An arginine on a short loop between helical stretches marks this site on an anti-sigma factor antagonist from an Acidobacteriota bacterium. The binder was an antibody Fv, numbered here sequentially along each chain. All structures and binding outcomes below came from computation, and none was measured.

Target sequence, possibly one domain of the protein: MARRHTRLTPKLRGNSVPLSLTACAVGSVTIIRCSGRIVTGAEADGLRRHVSTLLPDCRDIVLHLGSVAFIDSTGMGTLARLLTSARRCGGDVKLCNVTGEILKVLHITRLNTLFQIHESEEAAVSSFSQGMPGRRVARV

Starting design: VH: DVQLQESGPGLVKPSQSLSLTCSVTGYSLTSGAFWSWIRQFPGNKLEWMGYIDFDGYTDFNPSLKSRFSITRDTSKNQFFLKLNSVTTEDTATYYCTRAIQGEGPADFWGQGTSVTVSS VL: DIQLTQTTSSLSASLGDRVTISCRASQDVLLFLNWYQQKPDGTVKLLIYYSDRLHSGVPSRFTASGSGRDYSLAISNLEQEDIATYFCQQILFSPDTFGGGTKLEIK

Co-folded model of the target and the binder:
Amino acid sequence: MARRHTRLTPKLRGNSVPLSLTACAVGSVTIIRCSGRIVTGAEADGLRRHVSTLLPDCRDIVLHLGSVAFIDSTGMGTLARLLTSARRCGGDVKLCNVTGEILKVLHITRLNTLFQIHESEEAAVSSFSQGMPGRRVARV
Amino acid sequence: DVQLQESGPGLVKPSQSLSLTCSVTGYSLTSGAFWSWIRQFPGNKLEWMGYIDFDGYTDFNPSLKSRFSITRDTSKNQFFLKLNSVTTEDTATYYCTRAIQGEGPADFWGQGTSVTVSS
Amino acid sequence: DIQLTQTTSSLSASLGDRVTISCRASQDVLLFLNWYQQKPDGTVKLLIYYSDRLHSGVPSRFTASGSGRDYSLAISNLEQEDIATYFCQQILFSPDTFGGGTKLEIK
Repeated sequence: MARRHTRLTPKLRGNSVPLSLTACAVGSVTIIRCSGRIVTGAEADGLRRHVSTLLPDCRDIVLHLGSVAFIDSTGMGTLARLLTSARRCGGDVKLCNVTGEILKVLHITRLNTLFQIHESEEAAVSSFSQGMPGRRVARV
Repeated sequence: DVQLQESGPGLVKPSQSLSLTCSVTGYSLTSGAFWSWIRQFPGNKLEWMGYIDFDGYTDFNPSLKSRFSITRDTSKNQFFLKLNSVTTEDTATYYCTRAIQGEGPADFWGQGTSVTVSS
Repeated sequence: DIQLTQTTSSLSASLGDRVTISCRASQDVLLFLNWYQQKPDGTVKLLIYYSDRLHSGVPSRFTASGSGRDYSLAISNLEQEDIATYFCQQILFSPDTFGGGTKLEIK
């Protein structure tokens, strides 16, 4: 079945990763780099579940959207609920590298005004220390 | 010490344009905030009209269609409302407000300026 | 547009009382609901934002709660200065919308 593994692997790769998430930490801030589409189905559910495993302990979160091609209405609702969940824990979700296309999509709701949106990961991470006194409850 | 102050004519004739100025002190228009116009009709109904943000982008209430625009002069730290083809139904008290990006509420309001559109 | 309904348009109470003002949204606004106080002279101040957070400088006798579609503002130990009209606002959906207001009078 060696040739079947080869045939399945390319086909599955072409269709199997519509949203890819990679995460790293800078101090107490978790950066999630999103690539693909944030849409109804496994994509939005996967993002929601990943962030759920971080909260409440890792509650200072940056979403890098620079490689996101599209967000549908379910994806928008997911982003809004992530924001709410982090803020209830005393943290926040901040966005960086938002393309003009994605910013237009955010304007369908007021998410463009409710999220802090930064030009870079570095700026977004820095903003957590500037806005809070440096501990989890009052830390930044 | 953030302060917002509306100014402009209190009386406008139907079919003319209404122009108002919001003068801002204590905070730069180009610092991470959204600058809005909100009006209050007789009978207390409040209506959000639109904003201009720190980068100069605008978003407007669809109810105003193409009659409404917001501009700014960052060197004077002022932003402006223009409403074309007014009718008596545009009679209201007009407020300008600030909202910080990432927070959301209108945390500073001007004192309001009363505008009557005469029939 | 999201409609916010404040079913009580006018409310009369005595000094020292506790009152509750309700606001119901036509859709879930995910805690993105604010409360404002408008004094009789027309001045407007933010009281509560994000459903239950007290704005800087607002007395602790103001409290708020809610989630989903249903939100409320409570005022304890009413004082003369609390004579005002109170508005809720949602800011999740564009355009922003306000409740019709609840006028509080002290008898």

At the start, that arginine, target R110, met light L92, S94 and D96. The heavy chain gripped target N112 and T113, while the light chain covered L114 and the helical face from A80 to R88.

The first design changed G to S at heavy position 102, and predicted binding was far weaker. The backbone of this CDR-H3 glycine had hydrogen-bonded to target R87 and to the backbone of T113. With serine, no reliable pose emerged. So close an approach may leave no room for a side chain.

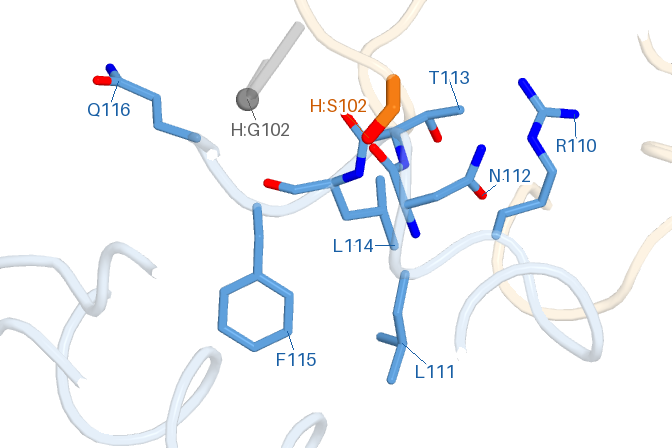
Heavy G to S at position 102, overlaid on the earlier pose near target N112, T113 and L114, with the old side chain gray, the new one orange and target residues blue. The close-ups each come from a single predicted structure, whose polar contacts are dashed; a bond that most other predictions lack is treated as absent in the text.

With F to D at light position 93, the design was far inferior by the score. The CDR-L3 phenylalanine had only grazed target R110, yet the aspartate variant could not be placed with confidence. That slight contact does not explain the loss.

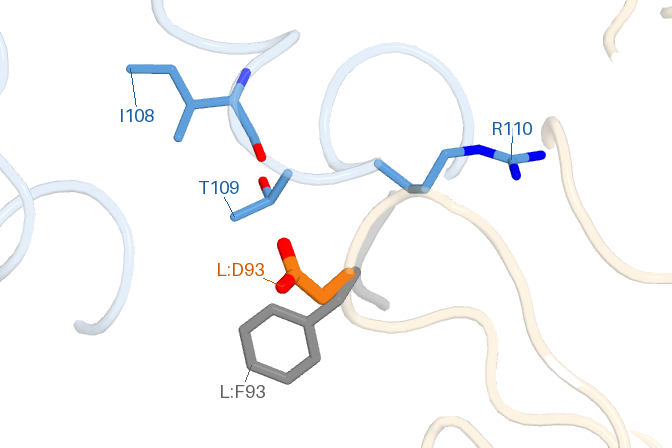
Light F to D at position 93, overlaid on the earlier pose near target I108, T109 and R110.

Mutating G to L at heavy position 102 gave a design expected to be a much weaker binder. No dependable pose replaced the one in which glycine bonded to target R87 and T113. Since small, polar serine and large, nonpolar leucine fared alike, the position probably needed glycine's compactness or backbone freedom.

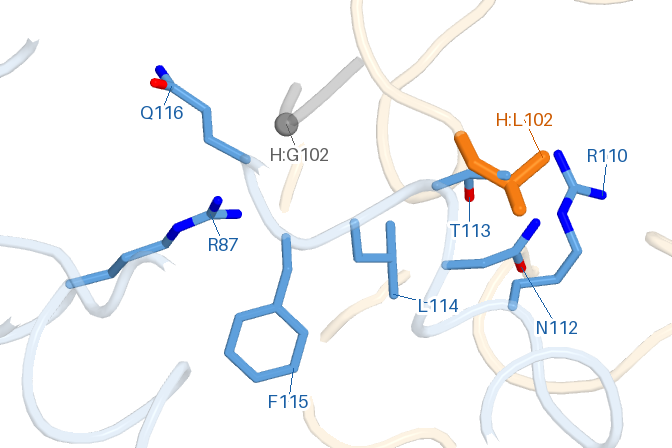
Heavy G to L at position 102, overlaid on the earlier pose near target R87, T113 and L114.

The next design combined F to P at light position 32 with Y to K at light position 50, and predicted binding was much weaker. F32 had packed against target L83 and L114, while Y50 had leaned on R87 and hydrogen-bonded to the T84 backbone. The variant had no trustworthy pose. Two rings were gone and a positive charge was added near an arginine, but their effects could not be separated.

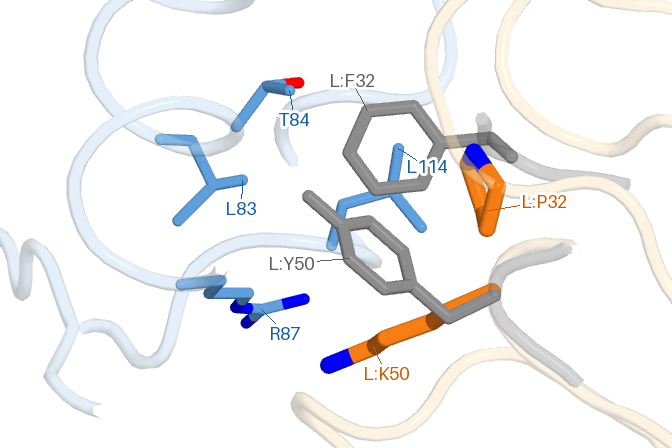
Light F to P at position 32 and Y to K at position 50, overlaid on the earlier pose near target L83, T84, R87 and L114.

After L to E at light position 92, the design was expected to be a far weaker binder. L92 had shared a backbone hydrogen bond with target R110, and the variant's placement was uncertain. Glutamate could in principle keep that bond, so its charge may have suited the nonpolar surroundings poorly.

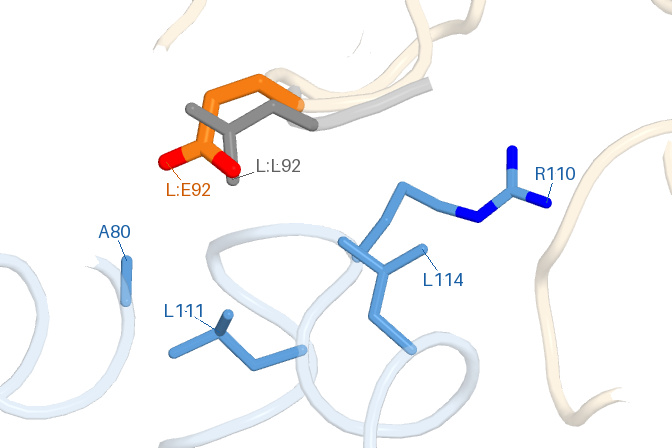
Light L to E at position 92, overlaid on the earlier pose near target A80, R110, L111 and L114.

Changing Y to F at light position 50 made predicted binding stronger, and this design became the running best. The CDR-L2 ring lost its hydrogen bond to the target T84 backbone but packed against both T84 and R87. Heavy W48 also gained contact with R110. Packing by the ring apparently mattered more here than the hydroxyl.

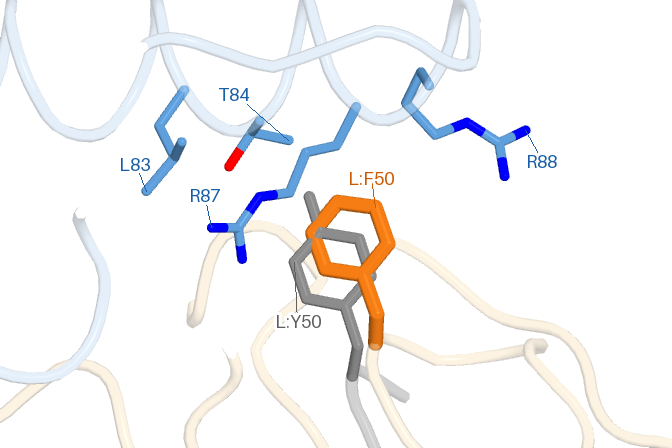
Light Y to F at position 50, beside target L83, T84, R87 and R88.

On that background, D to S at light position 96 was far inferior by the score. The CDR-L3 aspartate had formed a salt bridge with target R110, and serine yielded no convincing pose. The arginine may have been left without a compensating partner.

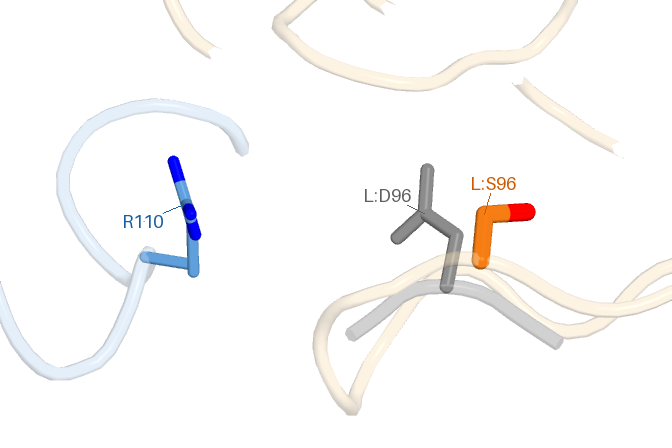
Light D to S at position 96, with target R110.

A design with I to Y at heavy position 100 was expected to be a much weaker binder. The isoleucine had only brushed target T113, and the variant found no reliable placement. The contacts offered no explanation, though the larger ring may have disturbed CDR-H3.

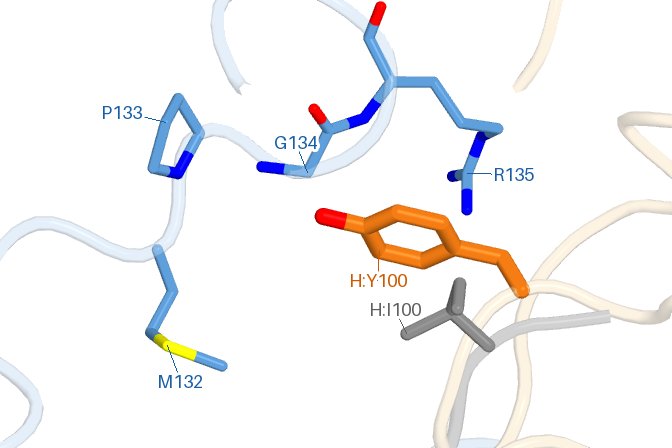
Heavy I to Y at position 100, overlaid on the earlier pose near target M132, P133, G134 and R135.

For D to I at light position 96, predicted binding was about unchanged, and the running best stood. Isoleucine made no lasting target contact, but heavy D59 took up a salt bridge with target R110 and light S94 hydrogen-bonded to it. Other partners could evidently stand in for D96, although why serine did not allow the same rescue was unclear.

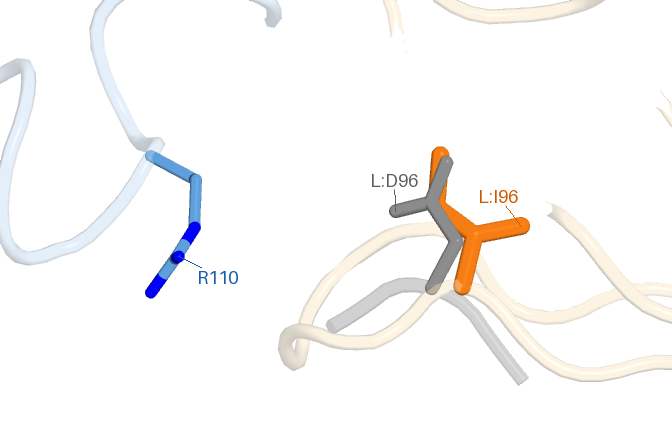
Light D to I at position 96, with target R110.

The mutation L to E at light position 31 was superior by the score and joined F50 in the running best. Like leucine, glutamate at this CDR-L1 position packed against target T84 and R88, and it added a salt bridge to R88. The gain plausibly came from matching a charge without giving up the packing.

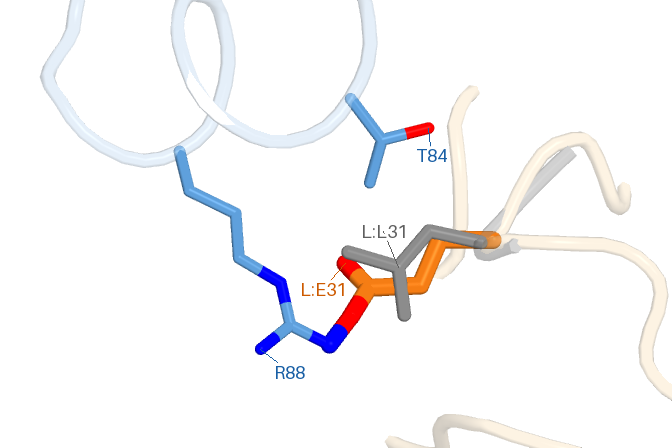
Light L to E at position 31, beside target T84 and R88.

Pairing Y to N at heavy position 57 with F to L at light position 32 gave weaker predicted binding. Heavy N57 lost the tyrosine's contact with target H107, and light L32 kept L114 but traded L83 for T84. Light E31 gained a salt bridge to R81, and light L92 a backbone bond to R110. However, heavy Q101 lost its bond to N112, and packing by heavy Y51 on R110 and light L30 on A80 disappeared. Either smaller side chain could have been responsible.

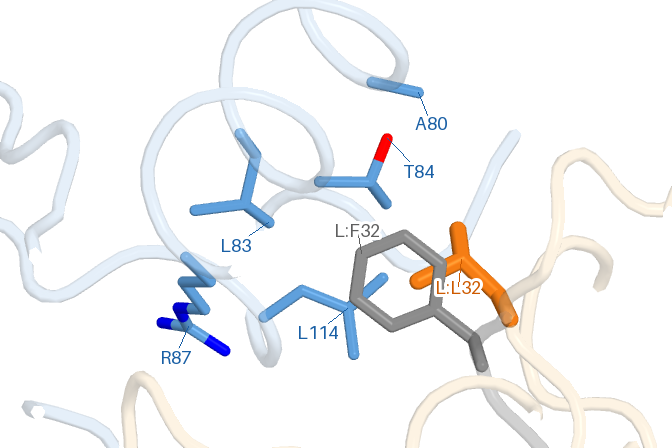
Light F to L at position 32, among target A80, L83, T84, R87 and L114.

Together, G to R at heavy position 104 and F to N at light position 32 were inferior by the score. The glycine had lightly touched target T113 and L114, whereas arginine held no steady contact. Asparagine only skimmed T84 and L114, and the binder shifted. A polar amide would suit the two target leucines poorly, but the arginine may also have contributed.

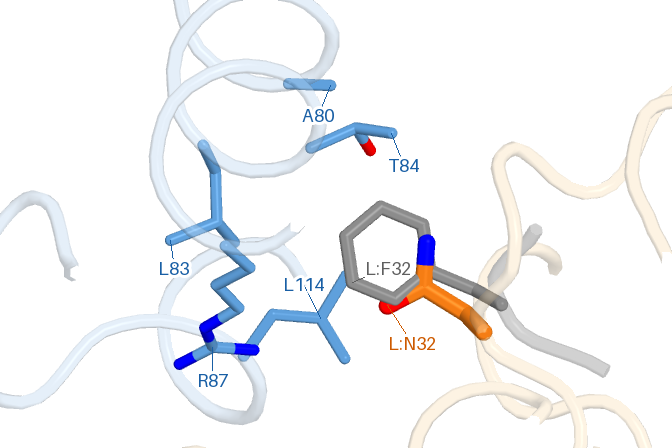
Light F to N at position 32, among target A80, L83, T84, R87 and L114.

Swapping R to K at light position 53 left the design about level by the score, and it was not kept. The arginine had hydrogen-bonded to the target R87 backbone and rested against R139, while lysine hardly reached R87. Those contacts seemed to add little.

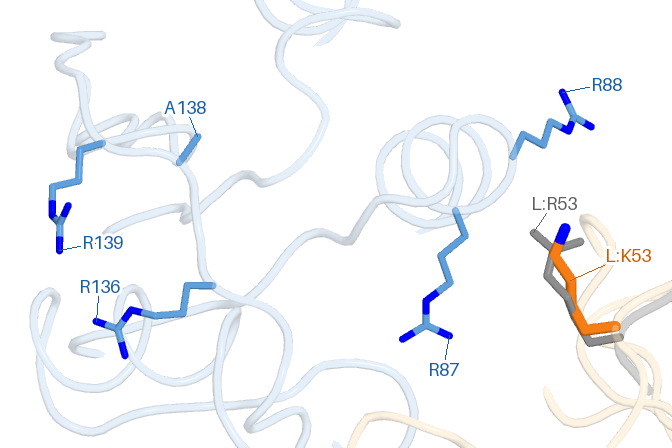
Light R to K at position 53, near target R87, R88, R136 and R139.

On its own, F to P at light position 32 made predicted binding far weaker. Proline retained target L114 but lost L83, and the pose moved. Light E31 stopped packing on R88, and new contacts from light D28 to R81, F50 to L83 and L92 to A80 did not compensate. The ring spanning both leucines probably helped seat the light chain, and proline may also have strained CDR-L1. This mutation could have accounted for the earlier loss alongside K50.

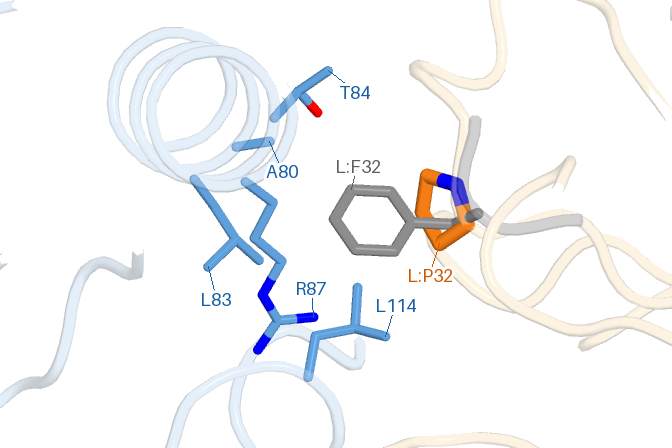
Light F to P at position 32, among target A80, L83, T84, R87 and L114.

A design with P to A at heavy position 105 and S to N at light position 94 was expected to be a stronger binder and became the running best. Neither residue at heavy 105 held a steady target contact, and light N94 packed on target R110 as serine had. The contacts did not explain the gain, and neither mutation was tried alone.

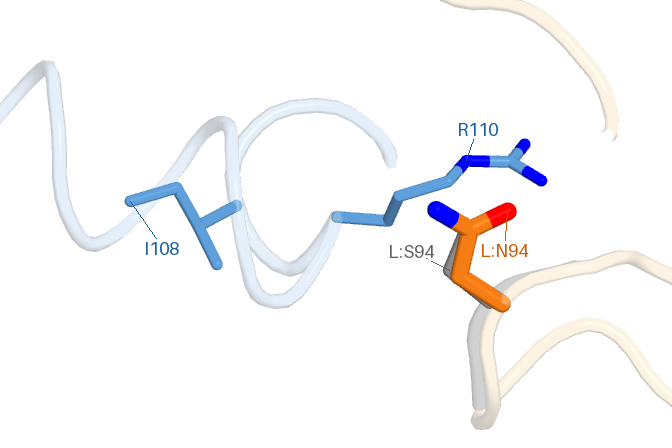
Light S to N at position 94, beside target I108 and R110.

That design was the best overall, carrying heavy A105 and light E31, F50 and N94. Its interface was modelled with confidence, and its predicted binding was far stronger than at the start.

Final design: VH: DVQLQESGPGLVKPSQSLSLTCSVTGYSLTSGAFWSWIRQFPGNKLEWMGYIDFDGYTDFNPSLKSRFSITRDTSKNQFFLKLNSVTTEDTATYYCTRAIQGEGAADFWGQGTSVTVSS VL: DIQLTQTTSSLSASLGDRVTISCRASQDVLEFLNWYQQKPDGTVKLLIYFSDRLHSGVPSRFTASGSGRDYSLAISNLEQEDIATYFCQQILFNPDTFGGGTKLEIK

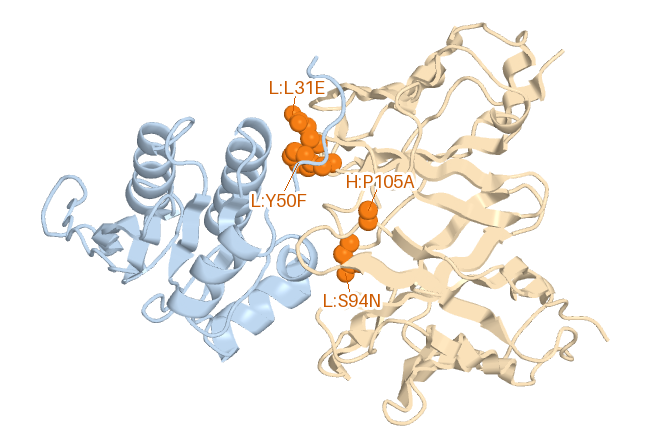
The final complex, with the target pale blue, the binder pale orange and side chains that differ from the start as orange spheres.

For this target, the predictions favored glycine at heavy 102, with its backbone against R87 and T113, and phenylalanine at light 32, spanning L83 and L114. They preferred phenylalanine to tyrosine at light 50, over T84 and R87, and glutamate to leucine at light 31, facing R88. Target R110 appeared to need an acidic partner, supplied by light D96 or, in one variant, heavy D59. Heavy F34, Y51 and Q101 held N112 and T113 but were never varied. Heavy A105 and light N94 were supported only as a pair, and light 53 tolerated lysine. The predictions argued against side chains at heavy 102, tyrosine at heavy 100, proline at light 32, serine at light 96, and acids at light 92 or 93, despite the nearby arginine.